A proline, rigid and with no backbone NH, stands out in the binding site on this target, a DUF3168 domain-containing protein from Desulfarculaceae. The site spans helices and loops and is rich in alanine and aspartate. The binder is a nanobody. All structures here are computed rather than measured, and each effect on binding is a judgment drawn from how a structure prediction model rates the interface.

Target: MTRAQIIGDLMDCLRAMGPDQGQALAAAQVLRGIHLASEMNQMPGLCLFNERVETVEQSDRTAERRLVLHLWGAVHAVDQDYGQLDALAASVLAALADPALNPHWARTSAGPLEVYEGGAGDPLGLFDLELWVTYESPLATL

Starting nanobody: DVQLQASGGGSVQAGGSLRLSCVASQNILSFSVLGWYRQVPGSQRERVALIKKDETHAAGSVEGRFTISRDNAKNSIYLQMNNLKPEDSAVYYCRAVGENDYWGQGTQVTVSS

Backbone model:
């Protein structure tokens, strides 16, 4: 299994959310790589990027790897109402836990969730959800 | 814009079978997820079955009885429904997820005791 396959599968998972996750997003609202709220054309928006790859354990043939990923979410928070931010976070967590959407559901763990609630004149709600995915690969392959 | 045309619904007795069809107006290989959902009045749509990356997934309530499939040459998605029960009565909607989230118009399935 490779880093590219896992991240691609997670992107497909987020783009496949529907009523049973509380909402759906268009593919253009789910981006790969670091995107600031000002770089998103549509809200709510998500972006997924890989911070690092850790080698947790290795043998003479294979390595157990951990992807440390970040999922950033952005919403409009009119009148500092952050309910849509909470709803987006809940939808993402439901999708990642769903075996039909995320084939890595048993190997996906949520880490810290950090929140940005904009001040006066800044109608943004943002979250940063750290995700961990463990997998096995050949020693020379990520 | 993508259009999905659902058909094949009808009335059957419990234990019977139906096959639902959904024809897409564009190549279904362009969609990352294809699926069937159902809805009874007053409830949210519930997932019945999906195709994702050539793998199929069925909801627990229909597992072993319903099978989702596709025919790429006909741009069609199917739901084979066997051993139907009264609780399967609903409007069935096909879904295709690509650049946008597309839904069929629905087809009514009614299962009598």
């Amino acid at each position: 299994m490779t880093r590219a396959q896992i991240i691609g599968d997670l992107m497909d998972c987020l783009r496949a959310m529907g009523p049973d996750q509380g909402q759906a997003l268009a593919a253009a609202q789910v981006l790969r790589g670091i995107h600031l709220a000002s770089e998103m054309n549509q809200m709510p928006g998500l972006c997924l990027f890989n911070e690092r790859v850790e080698t947790v354990e290795q043998s003479d043939r294979t390595a157990e790897r951990r992807l440390v990923l970040h999922l950033w979410g952005a919403v409009h928070a009119v009148d500092q109402d952050y309910g849509q931010l909470d709803a987006l976070a809940a939808s993402v967590l439901a999708a990642l836990a769903d075996p039909a959407l995320n084939p890595h559901w048993a190997r996906t763990s949520a880490g810290p969730l950090e929140v940005y609630e904009g001040g006066a004149g800044d109608p943004l709600g943002l979250f940063d959800l750290e995700l961990w995915v463990t997998y096995e690969s050949p020693l020379a392959t990520l | 814009d993508v259009q999905l045309q659902a058909s094949g619904g009808g009335s059957v007795q419990a234990g019977g079978s139906l096959r639902l069809s959904c024809v897409a107006s564009q190549n279904i290989l362009s969609f990352s997820v294809l699926g069937w959902y159902r809805q009874v009045p007053g409830s949210q749509r519930e997932r019945v079955a999906l195709i994702k990356k050539d793998e199929t997934h069925a909801a627990g309530s229909v597992e072993g009885r319903f099978t989702i499939s596709r025919d790429n040459a006909k741009n069609s998605i199917y739901l084979q429904m066997n051993n139907l029960k009264p609780e399967d009565s609903a409007v069935y909607y096909c879904r295709a997820v690509g650049e946008n989230d597309y839904w069929g118009q629905g087809t009514q399935v009614t299962v009598s005791s």

Numbering runs sequentially along each chain, without an antibody scheme. At the start, framework W103 rests on that proline, target P19, and framework R47 forms salt bridges with target D20 and D98. V33 in CDR1 touches target A16. In CDR2, K52 lies against target D12 and L101, K53 pairs with target D9 and D12, and H57 meets target A100. In CDR3, R95 and E99 hydrogen-bond to the target's backbone. Each trial makes a replacement in the parent, the best nanobody so far.

## Trial 1: D54G

D54G, in CDR2, is predicted to be neutral, and the parent stays. Neither aspartate nor glycine holds a steady contact with the target, which may explain why the side chain and its charge seem dispensable.

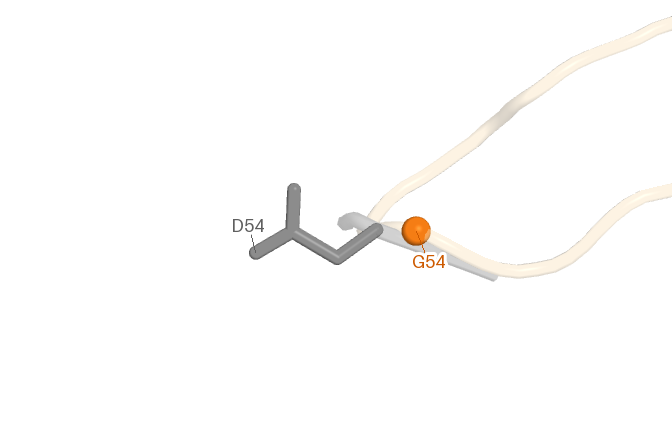
D54G, with no target residue near enough to draw; close-ups show the old side chain in gray, the new in orange and target residues in blue. Dashes in these pictures mark polar contacts in a single prediction; the text goes by what most predictions agree on, which may be fewer bonds.

## Trial 2: R95S

R95S, in CDR3, ranks far worse. Arginine hydrogen-bonds to the backbone of target A16 and M17, where a helix gives way to a loop. Serine is probably too short to reach it, and the variant cannot be placed confidently on the target.

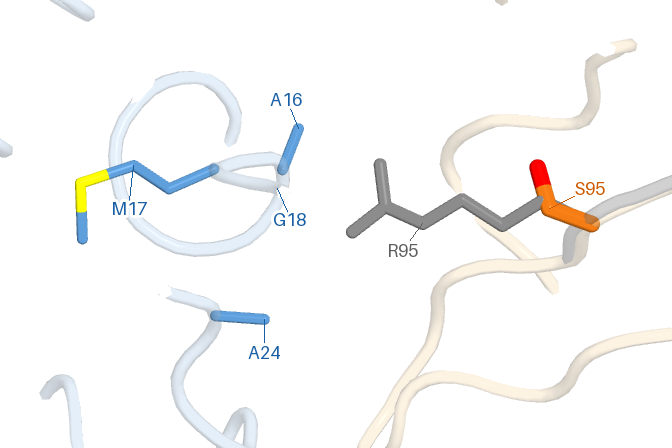
R95S laid onto the parent's pose, with target A16, M17, G18 and A24.

## Trial 3: A58Y

With A58Y, in CDR2, predicted affinity is higher, and this design becomes the parent. Neither residue touches the target consistently, and binder V33 loses its contact with target A16. The contacts do not explain the gain.

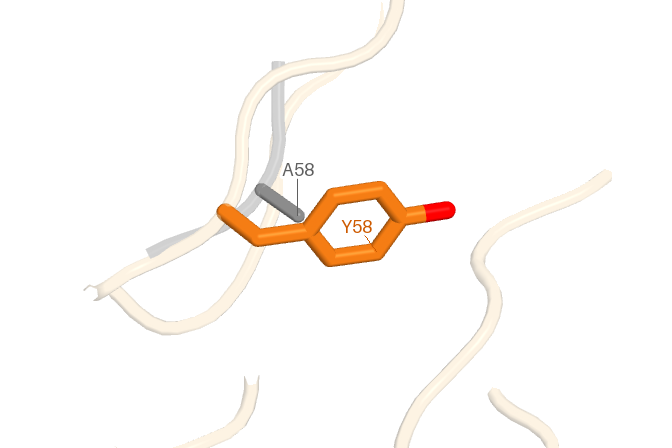
A58Y, with no target residue close enough to show.

## Trial 4: D101S

D101S, in CDR3, is expected to reduce affinity sharply. The parent's aspartate sits against target A24, whereas the serine variant has no reliable binding geometry. Serine is both smaller and uncharged, and either difference could matter.

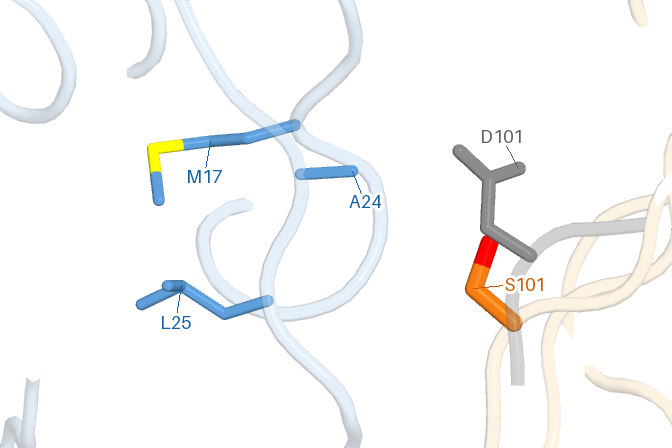
D101S beside target M17, A24 and L25.

## Trial 5: L50V

L50V, in CDR2, is inferior by the score. Leucine grazes target A100 and L101, while the shorter valine brushes only A100. Elsewhere, binder Y37 gains contact with target P19, but binder K53 loses its salt bridge to target D12. Those losses may outweigh the gain, suggesting that even a lightly engaged residue can influence the wider fit.

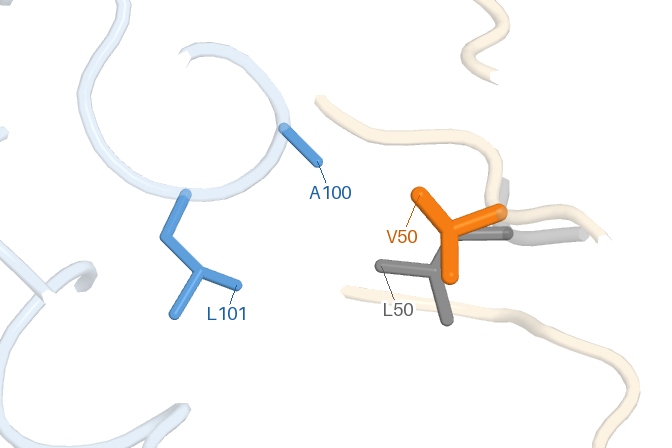
L50V with target A100 and L101.

## Trial 6: D101I

Predicted affinity is much lower with D101I. The parent's contact with target A24 gives way to an uncertain complex. A hydrophobic side chain might seem a natural partner for alanine, but isoleucine's branched shape or lack of a carboxylate apparently suits this position poorly.

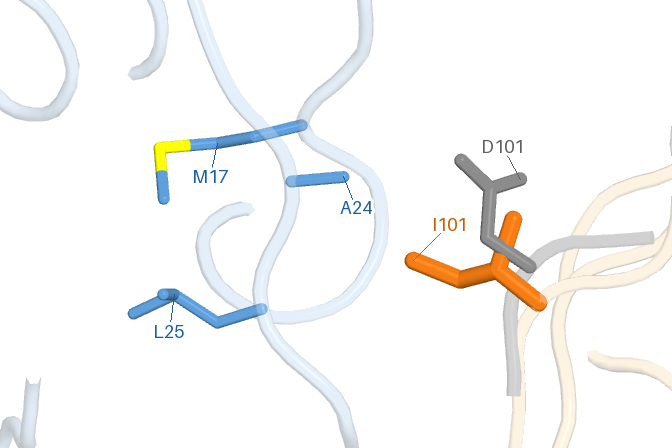
D101I next to target M17, A24 and L25.

## Trial 7: R95V

R95V is predicted to be strongly deleterious. Valine's side chain cannot donate hydrogen bonds, so it has no way to take over arginine's bonds to target A16 and M17. That loss is a likely reason why no dependable placement emerges.

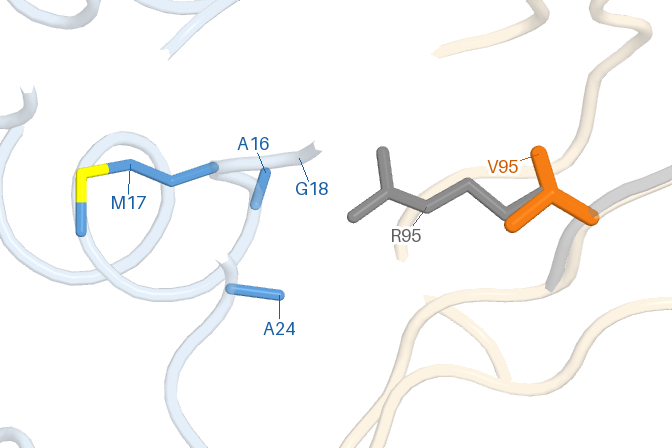
R95V overlaid on the parent's pose, near target A16, M17, G18 and A24.

## Trial 8: E99A

E99A, in CDR3, ranks worse. Both glutamate and alanine make a backbone-to-backbone hydrogen bond with target A27, so that contact does not account for the drop. The glutamate side chain may contribute indirectly, through its charge or its effect on loop shape.

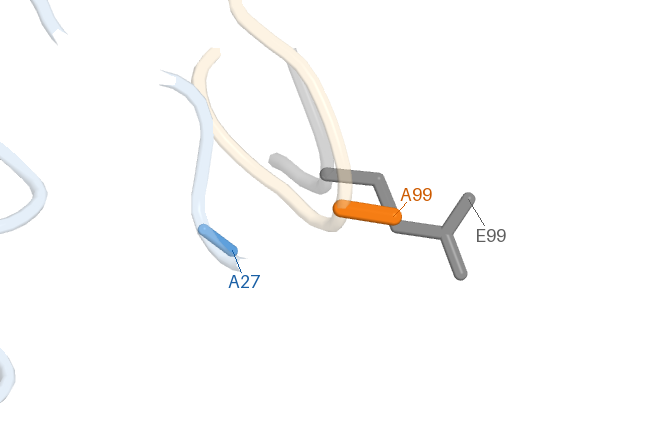
E99A with target A27.

## Trial 9: R95Q

R95Q is far inferior by the score. Glutamine can donate hydrogen bonds, but it is shorter than arginine and neutral. The model finds no convincing complex, so polarity alone seems insufficient to hold the backbone of target A16 and M17.

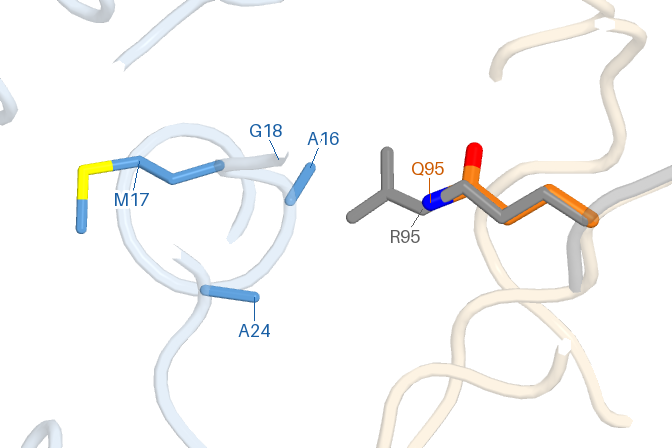
R95Q placed on the parent's pose, with target A16, M17, G18 and A24.

## Trial 10: R95K

R95K gives much lower predicted affinity. Lysine keeps the positive charge and much of the length, yet the nanobody's position becomes uncertain. Arginine's flat guanidinium group can donate hydrogen bonds to neighbouring carbonyls at once, a geometry that lysine's single amine probably cannot reproduce at target A16 and M17.

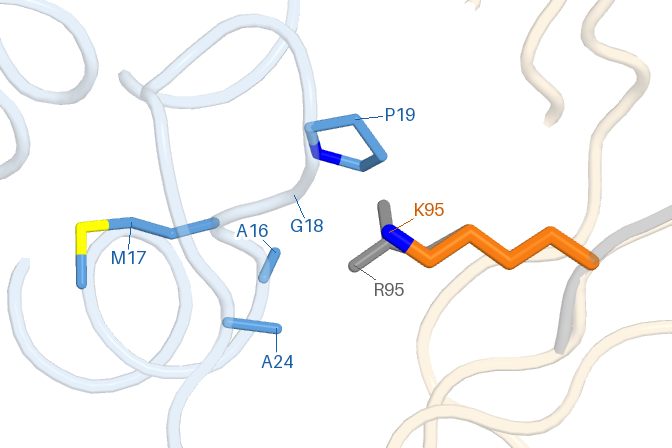
R95K laid onto the parent's pose, with target A16, M17, G18, P19 and A24.

## Trial 11: H57L

H57L, in CDR2, ranks far worse. Histidine lies against target A100, while the leucine variant lacks a trustworthy binding mode. Leucine could also offer nonpolar contact, so the ring's flat shape or polar nitrogens may be what matters.

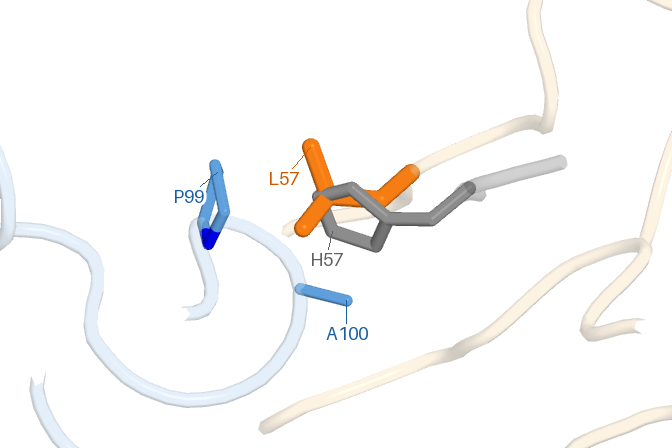
H57L beside target P99 and A100.

## Trial 12: E99V

E99V is expected to reduce affinity greatly. The parent bonds to target A27 through the backbone here, but the variant cannot be docked with confidence. Valine branches close to the main chain and may disturb a loop conformation that alanine still permits.

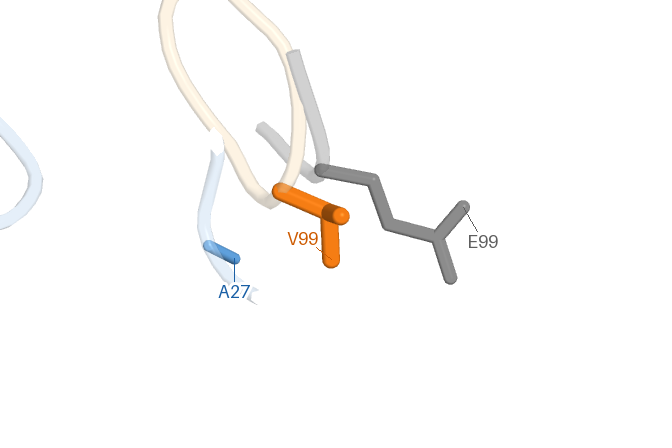
E99V overlaid on the parent's pose, with target A27.

## Trial 13: R95S with Y58

R95S, now made in the parent carrying A58Y, again ranks far worse. No reliable complex is modelled, so the tyrosine apparently cannot compensate for losing arginine's bonds to target A16 and M17.

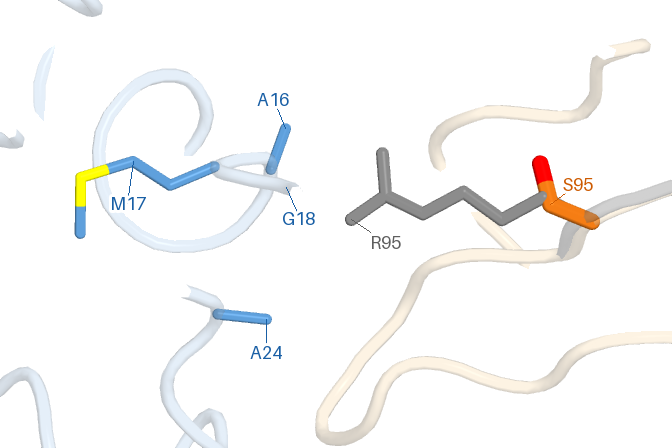
R95S superimposed on the parent's pose, near target A16, M17, G18 and A24.

## Trial 14: D101E

D101E is expected to enhance affinity greatly, and A58Y/D101E becomes the parent. Glutamate keeps the contact with target A24, while binder Y37 now meets target P19 and binder L50 settles against target A100. One extra methylene, with the charge preserved, may let the nanobody seat more snugly. Together with the serine and isoleucine results, this suggests a preference for an acidic side chain with some reach.

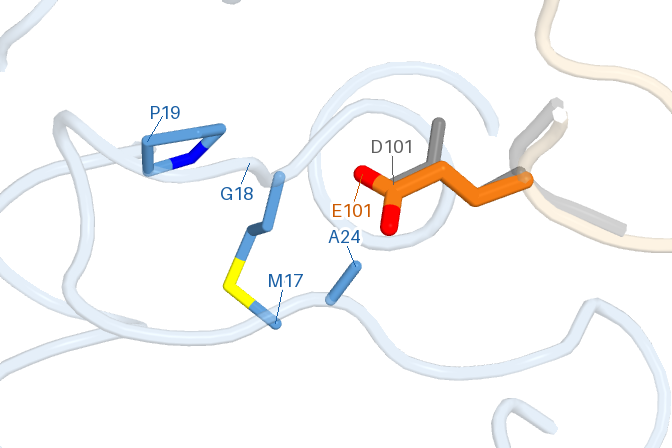
D101E with target M17, G18, P19 and A24.

## Trial 15: E99V with E101

In the new parent, E99V is again predicted to be strongly deleterious. Where glutamate's backbone bonds to target A27, valine leaves the complex poorly defined. The improvement two residues away does not appear to relax this position's requirements.

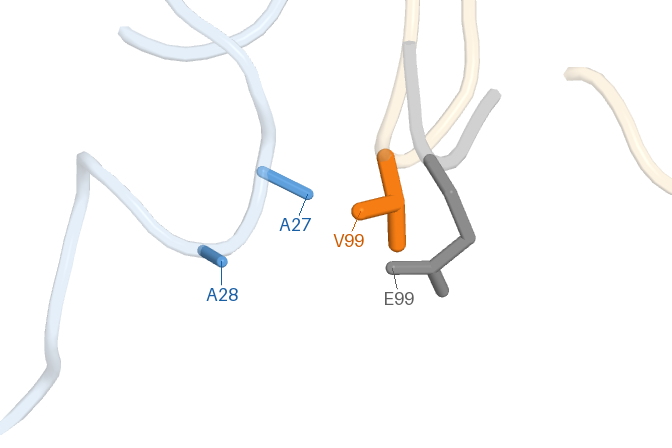
E99V laid onto the parent's pose, with target A27 and A28.

## Trial 16: K52R

Predicted affinity is lower with K52R, in CDR2. Lysine rests against target D12 and L101 and hydrogen-bonds to the L101 backbone. Arginine keeps both interactions with L101 and adds a bond to the backbone of target D9, but no longer lies against D12. Its bulkier tip may fit less well, despite the added hydrogen bond.

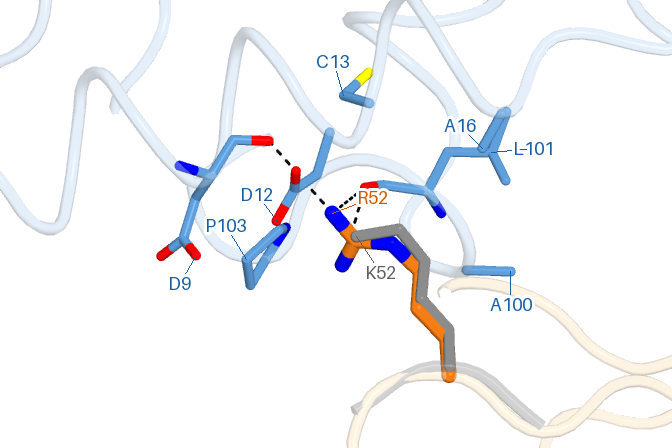
K52R among target residues including D9, D12, A16 and L101.

## Trial 17: R95L

R95L ranks far worse than the parent. Leucine supplies bulk but no side-chain donor for the backbone of target A16 and M17, and the variant has no credible placement. Even with E101 present, arginine appears necessary.

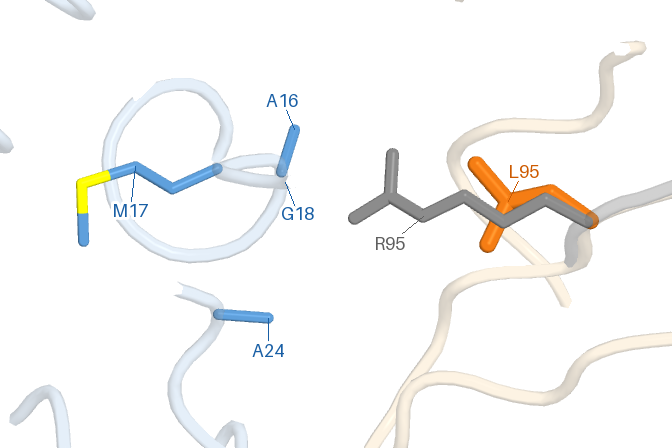
R95L overlaid on the parent's pose, with target A16, M17, G18 and A24.

## The resulting design

The best design is A58Y/D101E, which ranks far better than the start. Its interface is predicted with moderate confidence.

Final nanobody: DVQLQASGGGSVQAGGSLRLSCVASQNILSFSVLGWYRQVPGSQRERVALIKKDETHYAGSVEGRFTISRDNAKNSIYLQMNNLKPEDSAVYYCRAVGENEYWGQGTQVTVSS

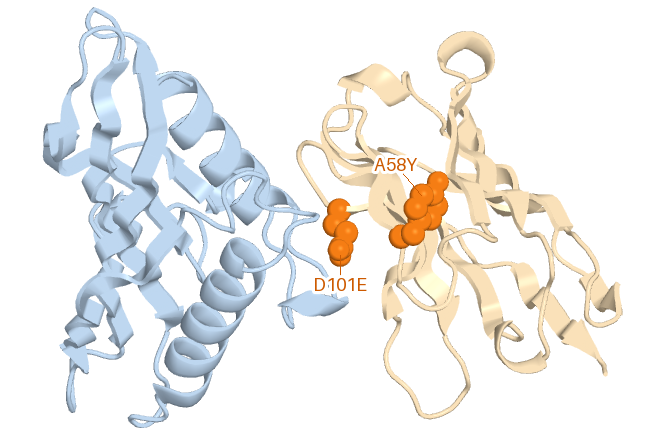
The whole final complex, with the target pale blue, the binder pale orange and the side chains of A58Y/D101E as orange spheres.

## What this target wants

The predictions most consistently favor arginine at binder position 95, bonding to the backbone of target A16 and M17. They also favor glutamate at binder 101 against target A24, histidine at binder 57 against target A100, and glutamate at binder 99, whose backbone pairs with target A27. In CDR2, lysine is preferred to arginine at 52, leucine to valine at 50, and tyrosine to alanine at 58, the last without a steady target contact.

In the final model, binder Y37, R45 and W103 gather around target P19, binder V33 touches target A16, and binder R47 and K53 pair with the site's aspartates. None of these positions is varied, so their importance is inferred from contacts alone.

The binder replacements that the predictions most strongly disfavor are serine, valine, glutamine, leucine or even lysine at 95, serine or isoleucine at 101, leucine at 57 and valine at 99. This site appears to ask for the right reach and shape as well as the right charge.